# Side-chain recognition between a minibinder and UPF0310 protein MIM_c26540

Target, the bacterial UPF0310 protein MIM_c26540: MTKYWCGVVSKEHILRGVAGGFCQVCHGKRAPLARMAPGDGIVFYSPVTKFQSKDKCQKFTAIGTIVGDTPYQFEMTPDFIPFRRDVQYYDGVIDAPIHPMLNQLSFTAGITSWGYPFRRGHFEITRADFLLIAQAMLPDSWRDACAEIPVGTDC

Starting minibinder, 67 residues: QVNEAELTPFQRDEYRLLADFLAVVREGDRDALAQLSPDQQARALYARENHPDASSMELYAILFGEQ

Co-folded model of the target and the binder:
Amino acid sequence: MTKYWCGVVSKEHILRGVAGGFCQVCHGKRAPLARMAPGDGIVFYSPVTKFQSKDKCQKFTAIGTIVGDTPYQFEMTPDFIPFRRDVQYYDGVIDAPIHPMLNQLSFTAGITSWGYPFRRGHFEITRADFLLIAQAMLPDSWRDACAEIPVGTDC
Amino acid sequence: QVNEAELTPFQRDEYRLLADFLAVVREGDRDALAQLSPDQQARALYARENHPDASSMELYAILFGEQ
Repeated sequence: MTKYWCGVVSKEHILRGVAGGFCQVCHGKRAPLARMAPGDGIVFYSPVTKFQSKDKCQKFTAIGTIVGDTPYQFEMTPDFIPFRRDVQYYDGVIDAPIHPMLNQLSFTAGITSWGYPFRRGHFEITRADFLLIAQAMLPDSWRDACAEIPVGTDC
Repeated sequence: QVNEAELTPFQRDEYRLLADFLAVVREGDRDALAQLSPDQQARALYARENHPDASSMELYAILFGEQ
């Protein structure tokens, strides 16, 4: 069964992932990437524009489909060999502010400290939540982009 | 050791950029500094002054913005 995921990264870092066709989360850990499977949906939430910046972003900034069978390592230095996983990112996306969605997303609705779920860095979300975000990021094309996602049309 | 011929063009650029960044931060390498963009130079000089013992993972995060 297809699963859907949210990753948490700065906008600056995820744009490199979009350009390179990959994702790297939780400082290059394997476990979050290994939980995903080819065909799974993934969306990225960016709290800030740059790492350690006070410049808020608070938007969903990238969305795509997991490709490839397993995580792989990229030895950048002998002592830093992060895991990555390839992603087919959707084209034509726009950044989607989270604030209009806070009462609609199942993982933020009814939560006073709505930022708390994002402290996990990488977590599973529902298909309904994924499609709500996809509609905001791809208002004209989300149905075509998400056509590969089976069932759940009643969500 | 990394075989650069086996890297994609994108990976090779990342590999070389981090190597130049580390050379500036750890060794003050002026030739490596010249290879960095102005924003990357500012990050490298900041890290050299304020984070002299930073790990490669931490320097990657400073350079590329990983949270």

The target site combines a helix carrying E12, H13 and R16 with loops around H27, F51 and F74–F80. Binder helix 1 lies against target R16, F22, F74 and M76, while helix 3 faces target E12. From helix 4, binder Y60 hydrogen-bonds to target H13, Q24 and R84, and the binder's tail runs past target S10 and H27.

All structures and binding effects here are computed estimates, not measurements. Each variant is compared with the parent, the best design up to that point.

## Helices 1 and 4 and the tail

Set against the starting design, F10Y+M57I is predicted to bind far worse. In the parent, binder F10 of helix 1 rests on target R16, A19, G20 and F22, and binder M57 of helix 4 lies against target H27 and F80. The variant has no reliable pose. An added hydroxyl or a shorter, branched chain could spoil a close fit, but the two swaps cannot be separated.

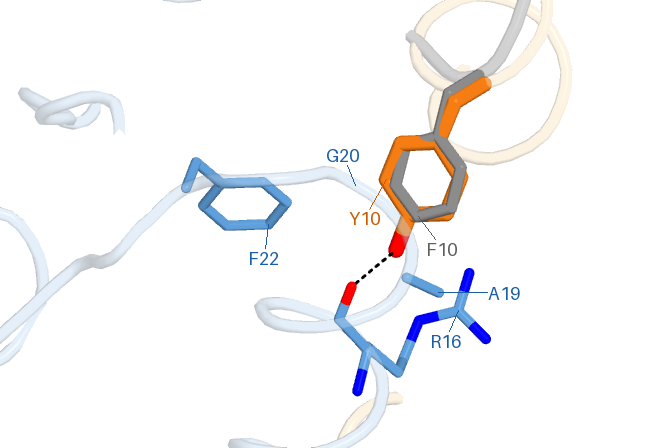
Binder F10Y beside target R16, A19, G20 and F22, with the old side chain gray, the new one orange and target residues blue. Only one of the repeated predictions is pictured each time, with dashes for its possible hydrogen bonds; the description keeps to bonds found in a majority of the models.

For this binder, E66P is predicted to help binding. In the tail, E66 touches target H13 and H27 and hydrogen-bonds to Q24 and the backbone of H27 and G28. Proline instead packs against target S10 and F51, and its backbone hydrogen-bonds to S10, a role G65 gives up. Binder Y46 also gains contacts with target F51 and Q52. Proline's restricted backbone plausibly steadies this new arrangement, and the variant becomes the parent.

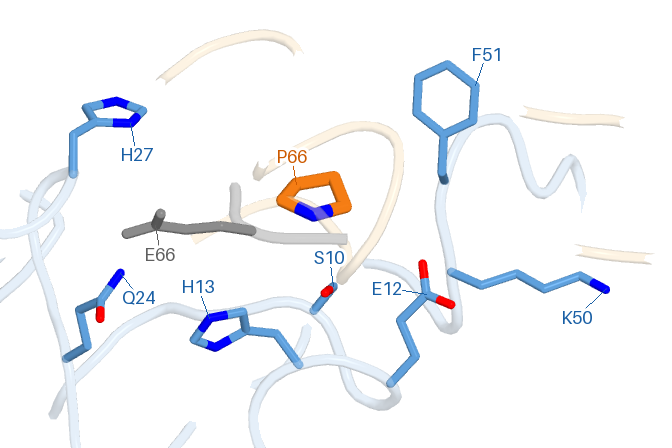
Binder E66P with target S10, H13, Q24, H27 and F51.

With S56H, predicted affinity falls sharply. In helix 4, S56 touches target T77 and hydrogen-bonds to D79. Histidine moves the hydrogen bond to T77 and packs against both residues. Nearby, binder L18 gains target T77 while binder Y15 loses target M76. The larger ring may disturb its neighbors in this parent, though the contacts hardly explain so large a drop.

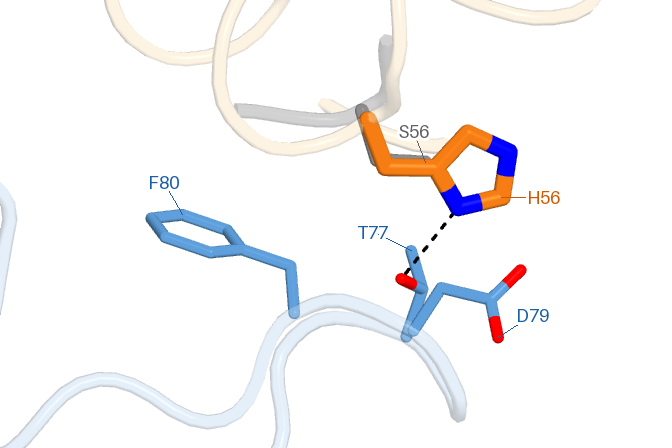
Binder S56H with target T77, D79 and F80.

## Helices 3 and 4

Modelled binding under R43T+F64L is severely impaired. R43, in helix 3, forms a salt bridge with target E12, whereas the short, neutral threonine only grazes target Q52. In helix 4, leucine keeps the contact of F64 with target R16 and adds H13 and a backbone hydrogen bond to S10. The lost salt bridge is a plausible cost, but neither swap is isolated.

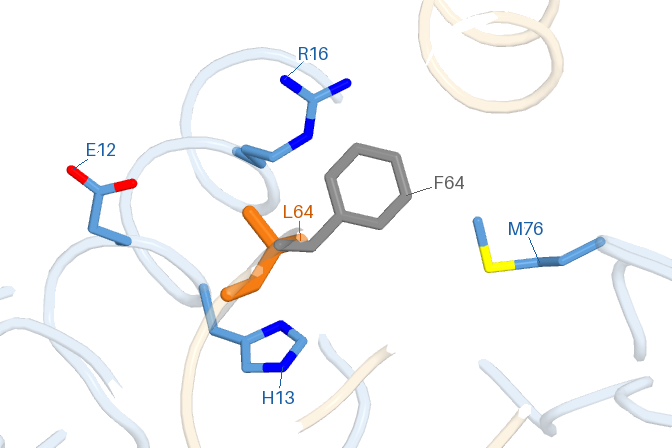
Binder F64L with target E12, H13, R16 and M76.

The D39Q+S56H variant is computed to be far inferior to the parent. Binder D39, in helix 3, only brushes target K50, and binder S56 holds target T77 and D79. No dependable pose emerges. Histidine alone already fares badly in this parent, so little can be inferred about removing the charge at 39.

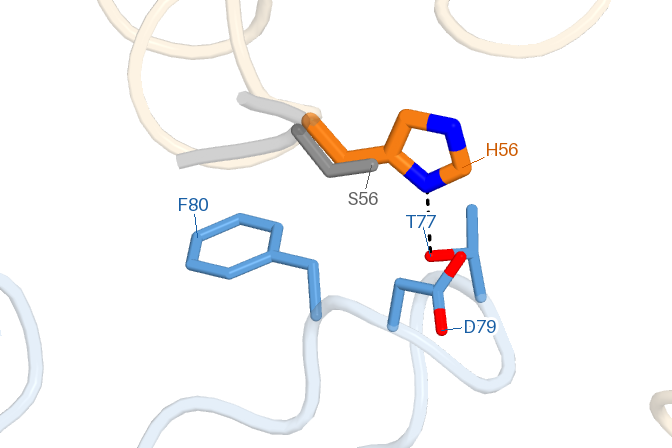
Binder S56H beside target T77, D79 and F80.

## Around the target's F74–M76 loop

Y15R+L18K is expected to hinder binding greatly. Binder Y15 and L18, a turn apart in helix 1, both cover target M76, and the variant cannot be placed with confidence. Two positive charges around a methionine may leave it without a nonpolar partner, although either swap could be responsible.

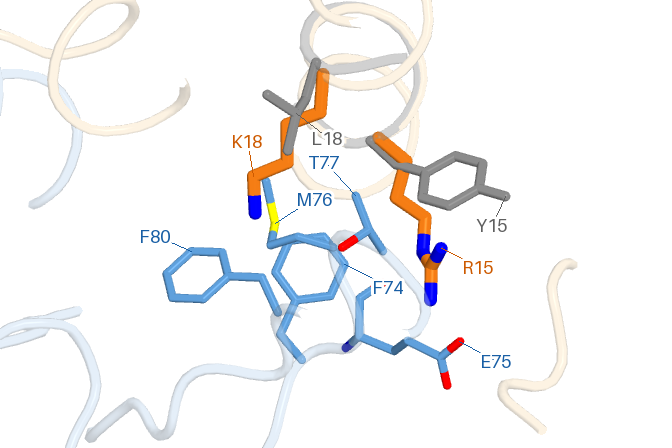
Binder Y15R+L18K, laid onto the parent's pose, with target F74, E75, M76, T77 and F80.

Predicted affinity drops steeply with E14S. From helix 1, E14 packs against target F74 and forms a salt bridge with target R84. Serine has neither the reach nor the charge to do the same, and the pose becomes uncertain. This single swap suggests that the glutamate helps anchor the helix.

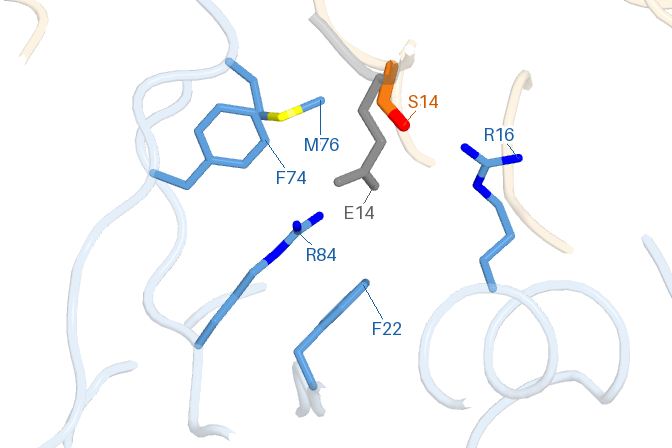
Binder E14S, laid onto the parent's pose, with target R16, F22, F74, M76 and R84.

Under V2M+F64L, modelled binding is much impaired. Near the binder's N-terminus, V2 touches target E75, while methionine finds no lasting partner. L64 still meets target R16 and adds a backbone hydrogen bond to H13, but binder Y60 loses its bond to target R84. Both variants containing F64L fare badly, hinting that the flat ring suits R16 better, though each carries a second swap.

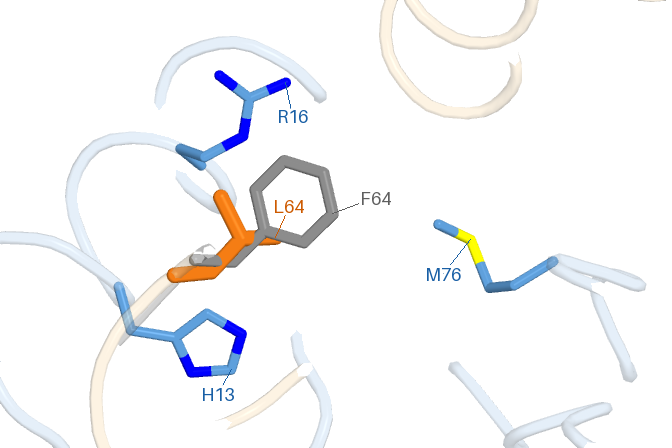
Binder F64L with target H13, R16 and M76.

Compared with the parent, Y15R+I62V is predicted to be superior. Where Y15 packs on target M76, arginine lies along F74 and hydrogen-bonds to the backbone of E75 and M76. Its long chain and terminal donors suit a loop offering a ring and backbone carbonyls. Binder E14 shifts from target F74 to M76, L18 adds target T77, and S56 loses its packing there. In helix 4, valine keeps the contact of I62 with target F51.

The pair is carried forward, with the credit shared. Since R15 is acceptable here, the earlier result with Y15R+L18K points toward the lysine.

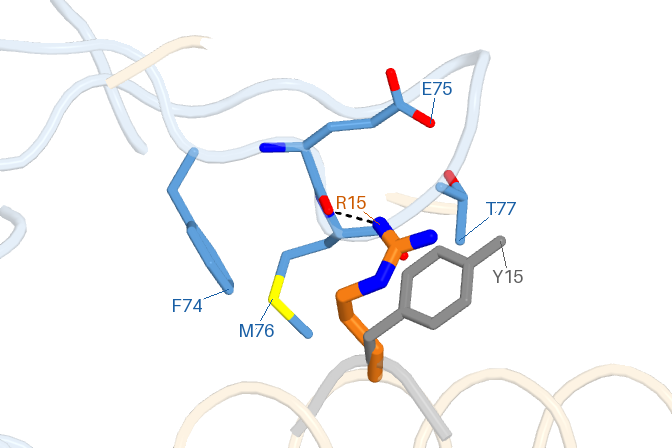
Binder Y15R with target F74, E75, M76 and T77.

## Helix 3, helix 4 and the tail

R43E+M57I is predicted to hinder binding severely. Binder R43 pairs with target E12, despite lying near the like charge of K50. Glutamate, which E12 should repel, makes no stable contact. Binder I57 keeps target F80 but loses H27, and the hydrogen bond from binder Y60 to target R84 disappears. Either swap could account for the decline.

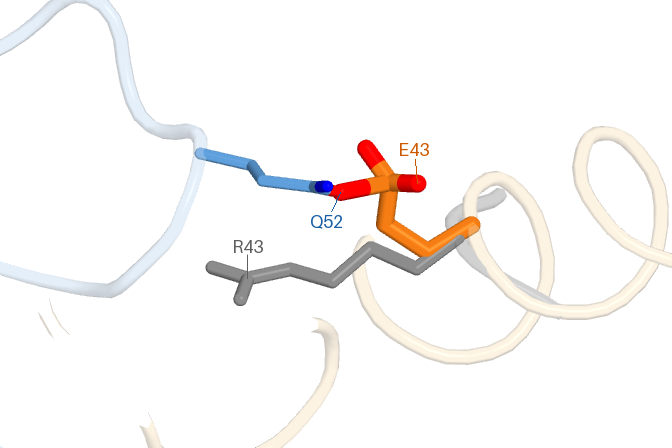
Binder R43E near target Q52, with the old binder laid onto the new pose.

With A61E+Q67A, computed affinity goes down. In helix 4, A61 scarcely reaches target F51, while glutamate packs against and hydrogen-bonds to target H27. The terminal Q67 lies against target V9, H13, Q24 and H27. Alanine keeps the H13 and Q24 packing and makes backbone hydrogen bonds with C26, H27 and G28. These bonds apparently do not repay the lost packing, which includes binder Y60 on target Q24.

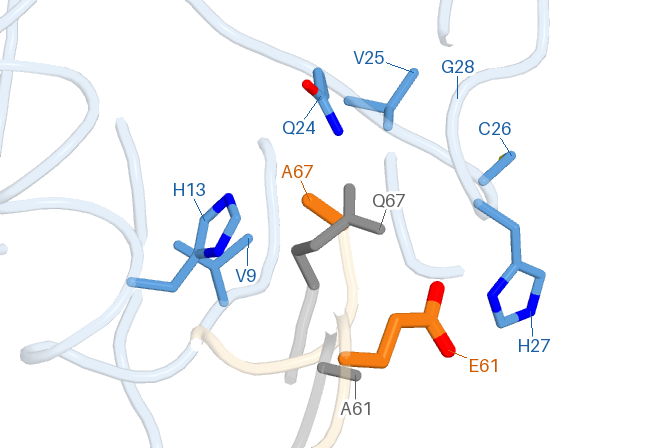
Binder A61E+Q67A with target V9, H13, Q24, C26, H27 and G28.

Predicted binding under R43L+Y46F is impaired. Both swaps remove polar groups from helix 3: leucine cannot form the salt bridge to target E12, and phenylalanine lacks the hydroxyl that bonds to target Q52. Neither new residue keeps a steady contact, and binder Y60 loses target H13 and R84. This edge of the site seems to favor polar partners.

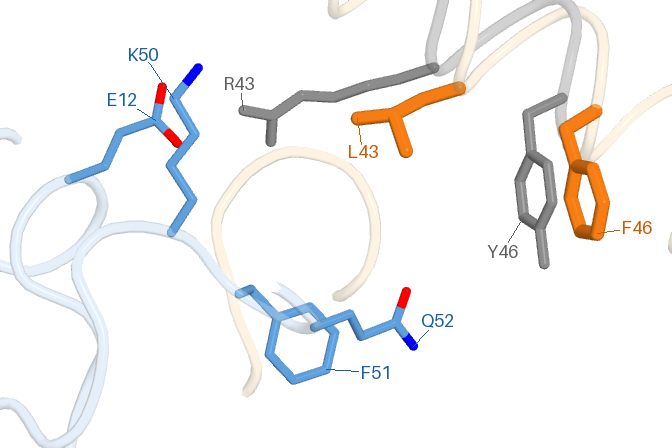
Binder R43L+Y46F with target E12, K50, F51 and Q52.

The G65R+P66L variant is modelled as inferior to the parent. In the tail, G65 makes only glancing contacts, while arginine packs against target F51 and forms a salt bridge with E12. Binder R43 loses its own bridge to E12, so the pairing merely changes hands. Leucine touches target H13 but gives up the proline's hold on S10 and F51, another likely cost.

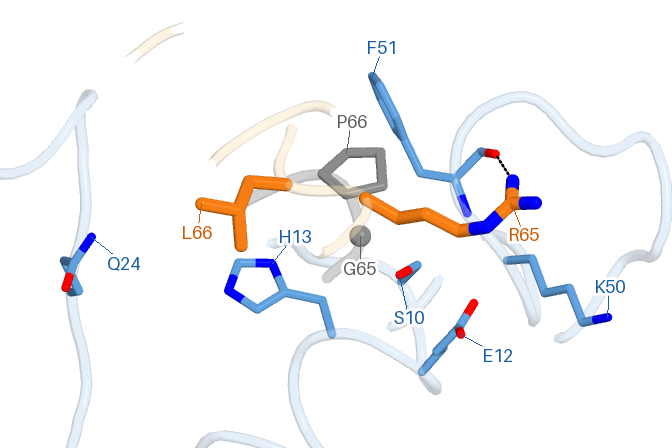
Binder G65R+P66L with target S10, E12, H13 and F51.

## The target's R84, E12 and D79

E14R is expected to hinder binding drastically. In this parent, binder E14 touches target M76 and pairs with R84. The swap would put a positive charge near target R84 and R16, and no credible pose results. Together with E14S, this suggests that position 14 needs a negative charge, as a long side chain alone does not suffice.

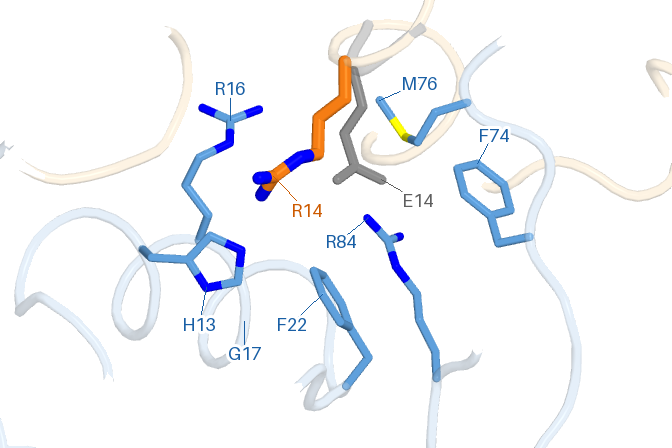
Binder E14R, laid onto the parent's pose, with target H13, R16, F22, F74, M76 and R84.

Predicted affinity declines with R43Q. Glutamine is polar but shorter and neutral, and it keeps no steady contact in place of the salt bridge to target E12. Binder F10 also loses target R16, and binder Y60 its hydrogen bond to target H13. This isolated swap supports a role for the arginine's charge, consistent with the threonine, glutamate and leucine variants.

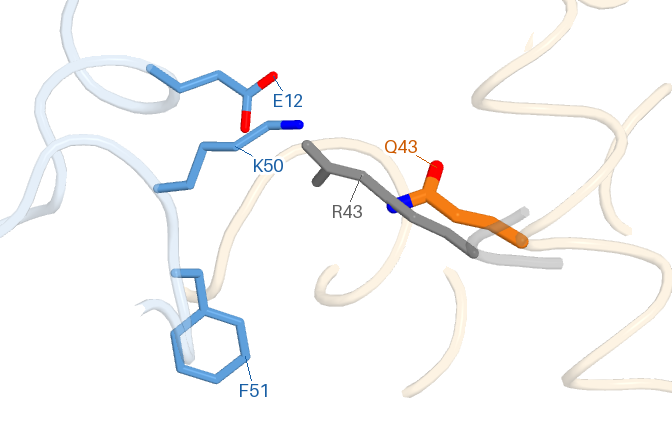
Binder R43Q with target E12, K50 and F51.

Under Q1S+S56H, modelled binding is improved, and the variant becomes the parent. At the N-terminus, Q1 has no stable partner and serine only skims target E75. Binder S56, by now just hydrogen-bonded to target D79, gives way to a histidine that bonds to T77 and packs against T77 and D79.

These are the same contacts histidine makes in the earlier S56H variant, so they do not explain the reversal. The surroundings may: R15 and V62 are now present, and serine has already lost its T77 packing. A contribution from Q1S cannot be excluded.

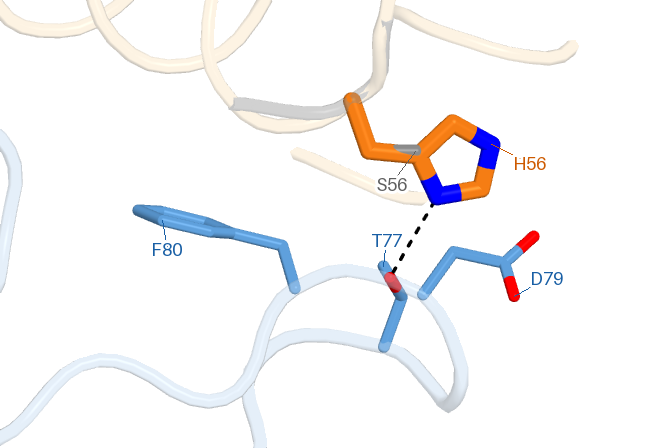
Binder S56H against target T77, D79 and F80.

## The assembled interface

The best design overall carries Q1S+Y15R+S56H+I62V+E66P. It has a confidently modelled interface and is predicted to bind far better than the starting design.

Final sequence: SVNEAELTPFQRDERRLLADFLAVVREGDRDALAQLSPDQQARALYARENHPDASHMELYAVLFGPQ

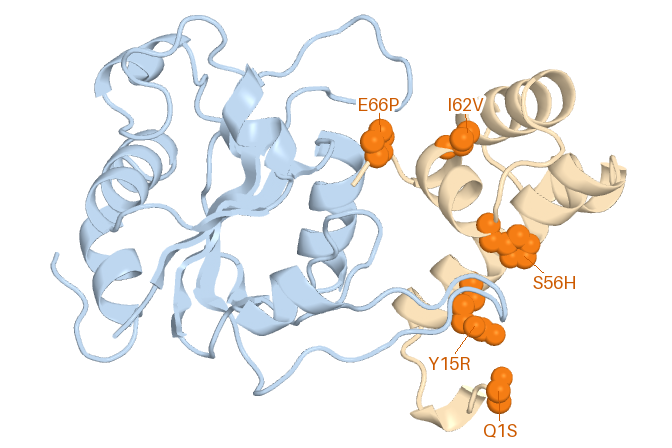
The final complex, with the target pale blue, the binder pale orange and side chains that differ from the start shown as orange spheres.

## What the target wants from a binder

The predictions favor two charge pairs, each supported by single swaps: glutamate at binder 14 for target R84, and arginine at binder 43 for target E12. They also favor proline at 66, against target S10 and F51.

Evidence from paired swaps is less direct. It favors arginine at 15 for the target's F74–M76 loop, with a nonpolar L18 covering M76 and valine at 62 beside F51. It supports keeping binder F10 and F64 against target R16, M57 on H27 and F80, Y46 on Q52, and Q67 near Q24 and H27. Binder Y60 is never swapped, but its central hydrogen bonds are lost in several variants predicted to be weaker. Histidine at 56 is favored only in the company of S1, R15 and V62.

The predictions argue against neutralizing or reversing either charge pair, putting lysine at 18 beside R15, and trading established packing for new polar contacts in the tail.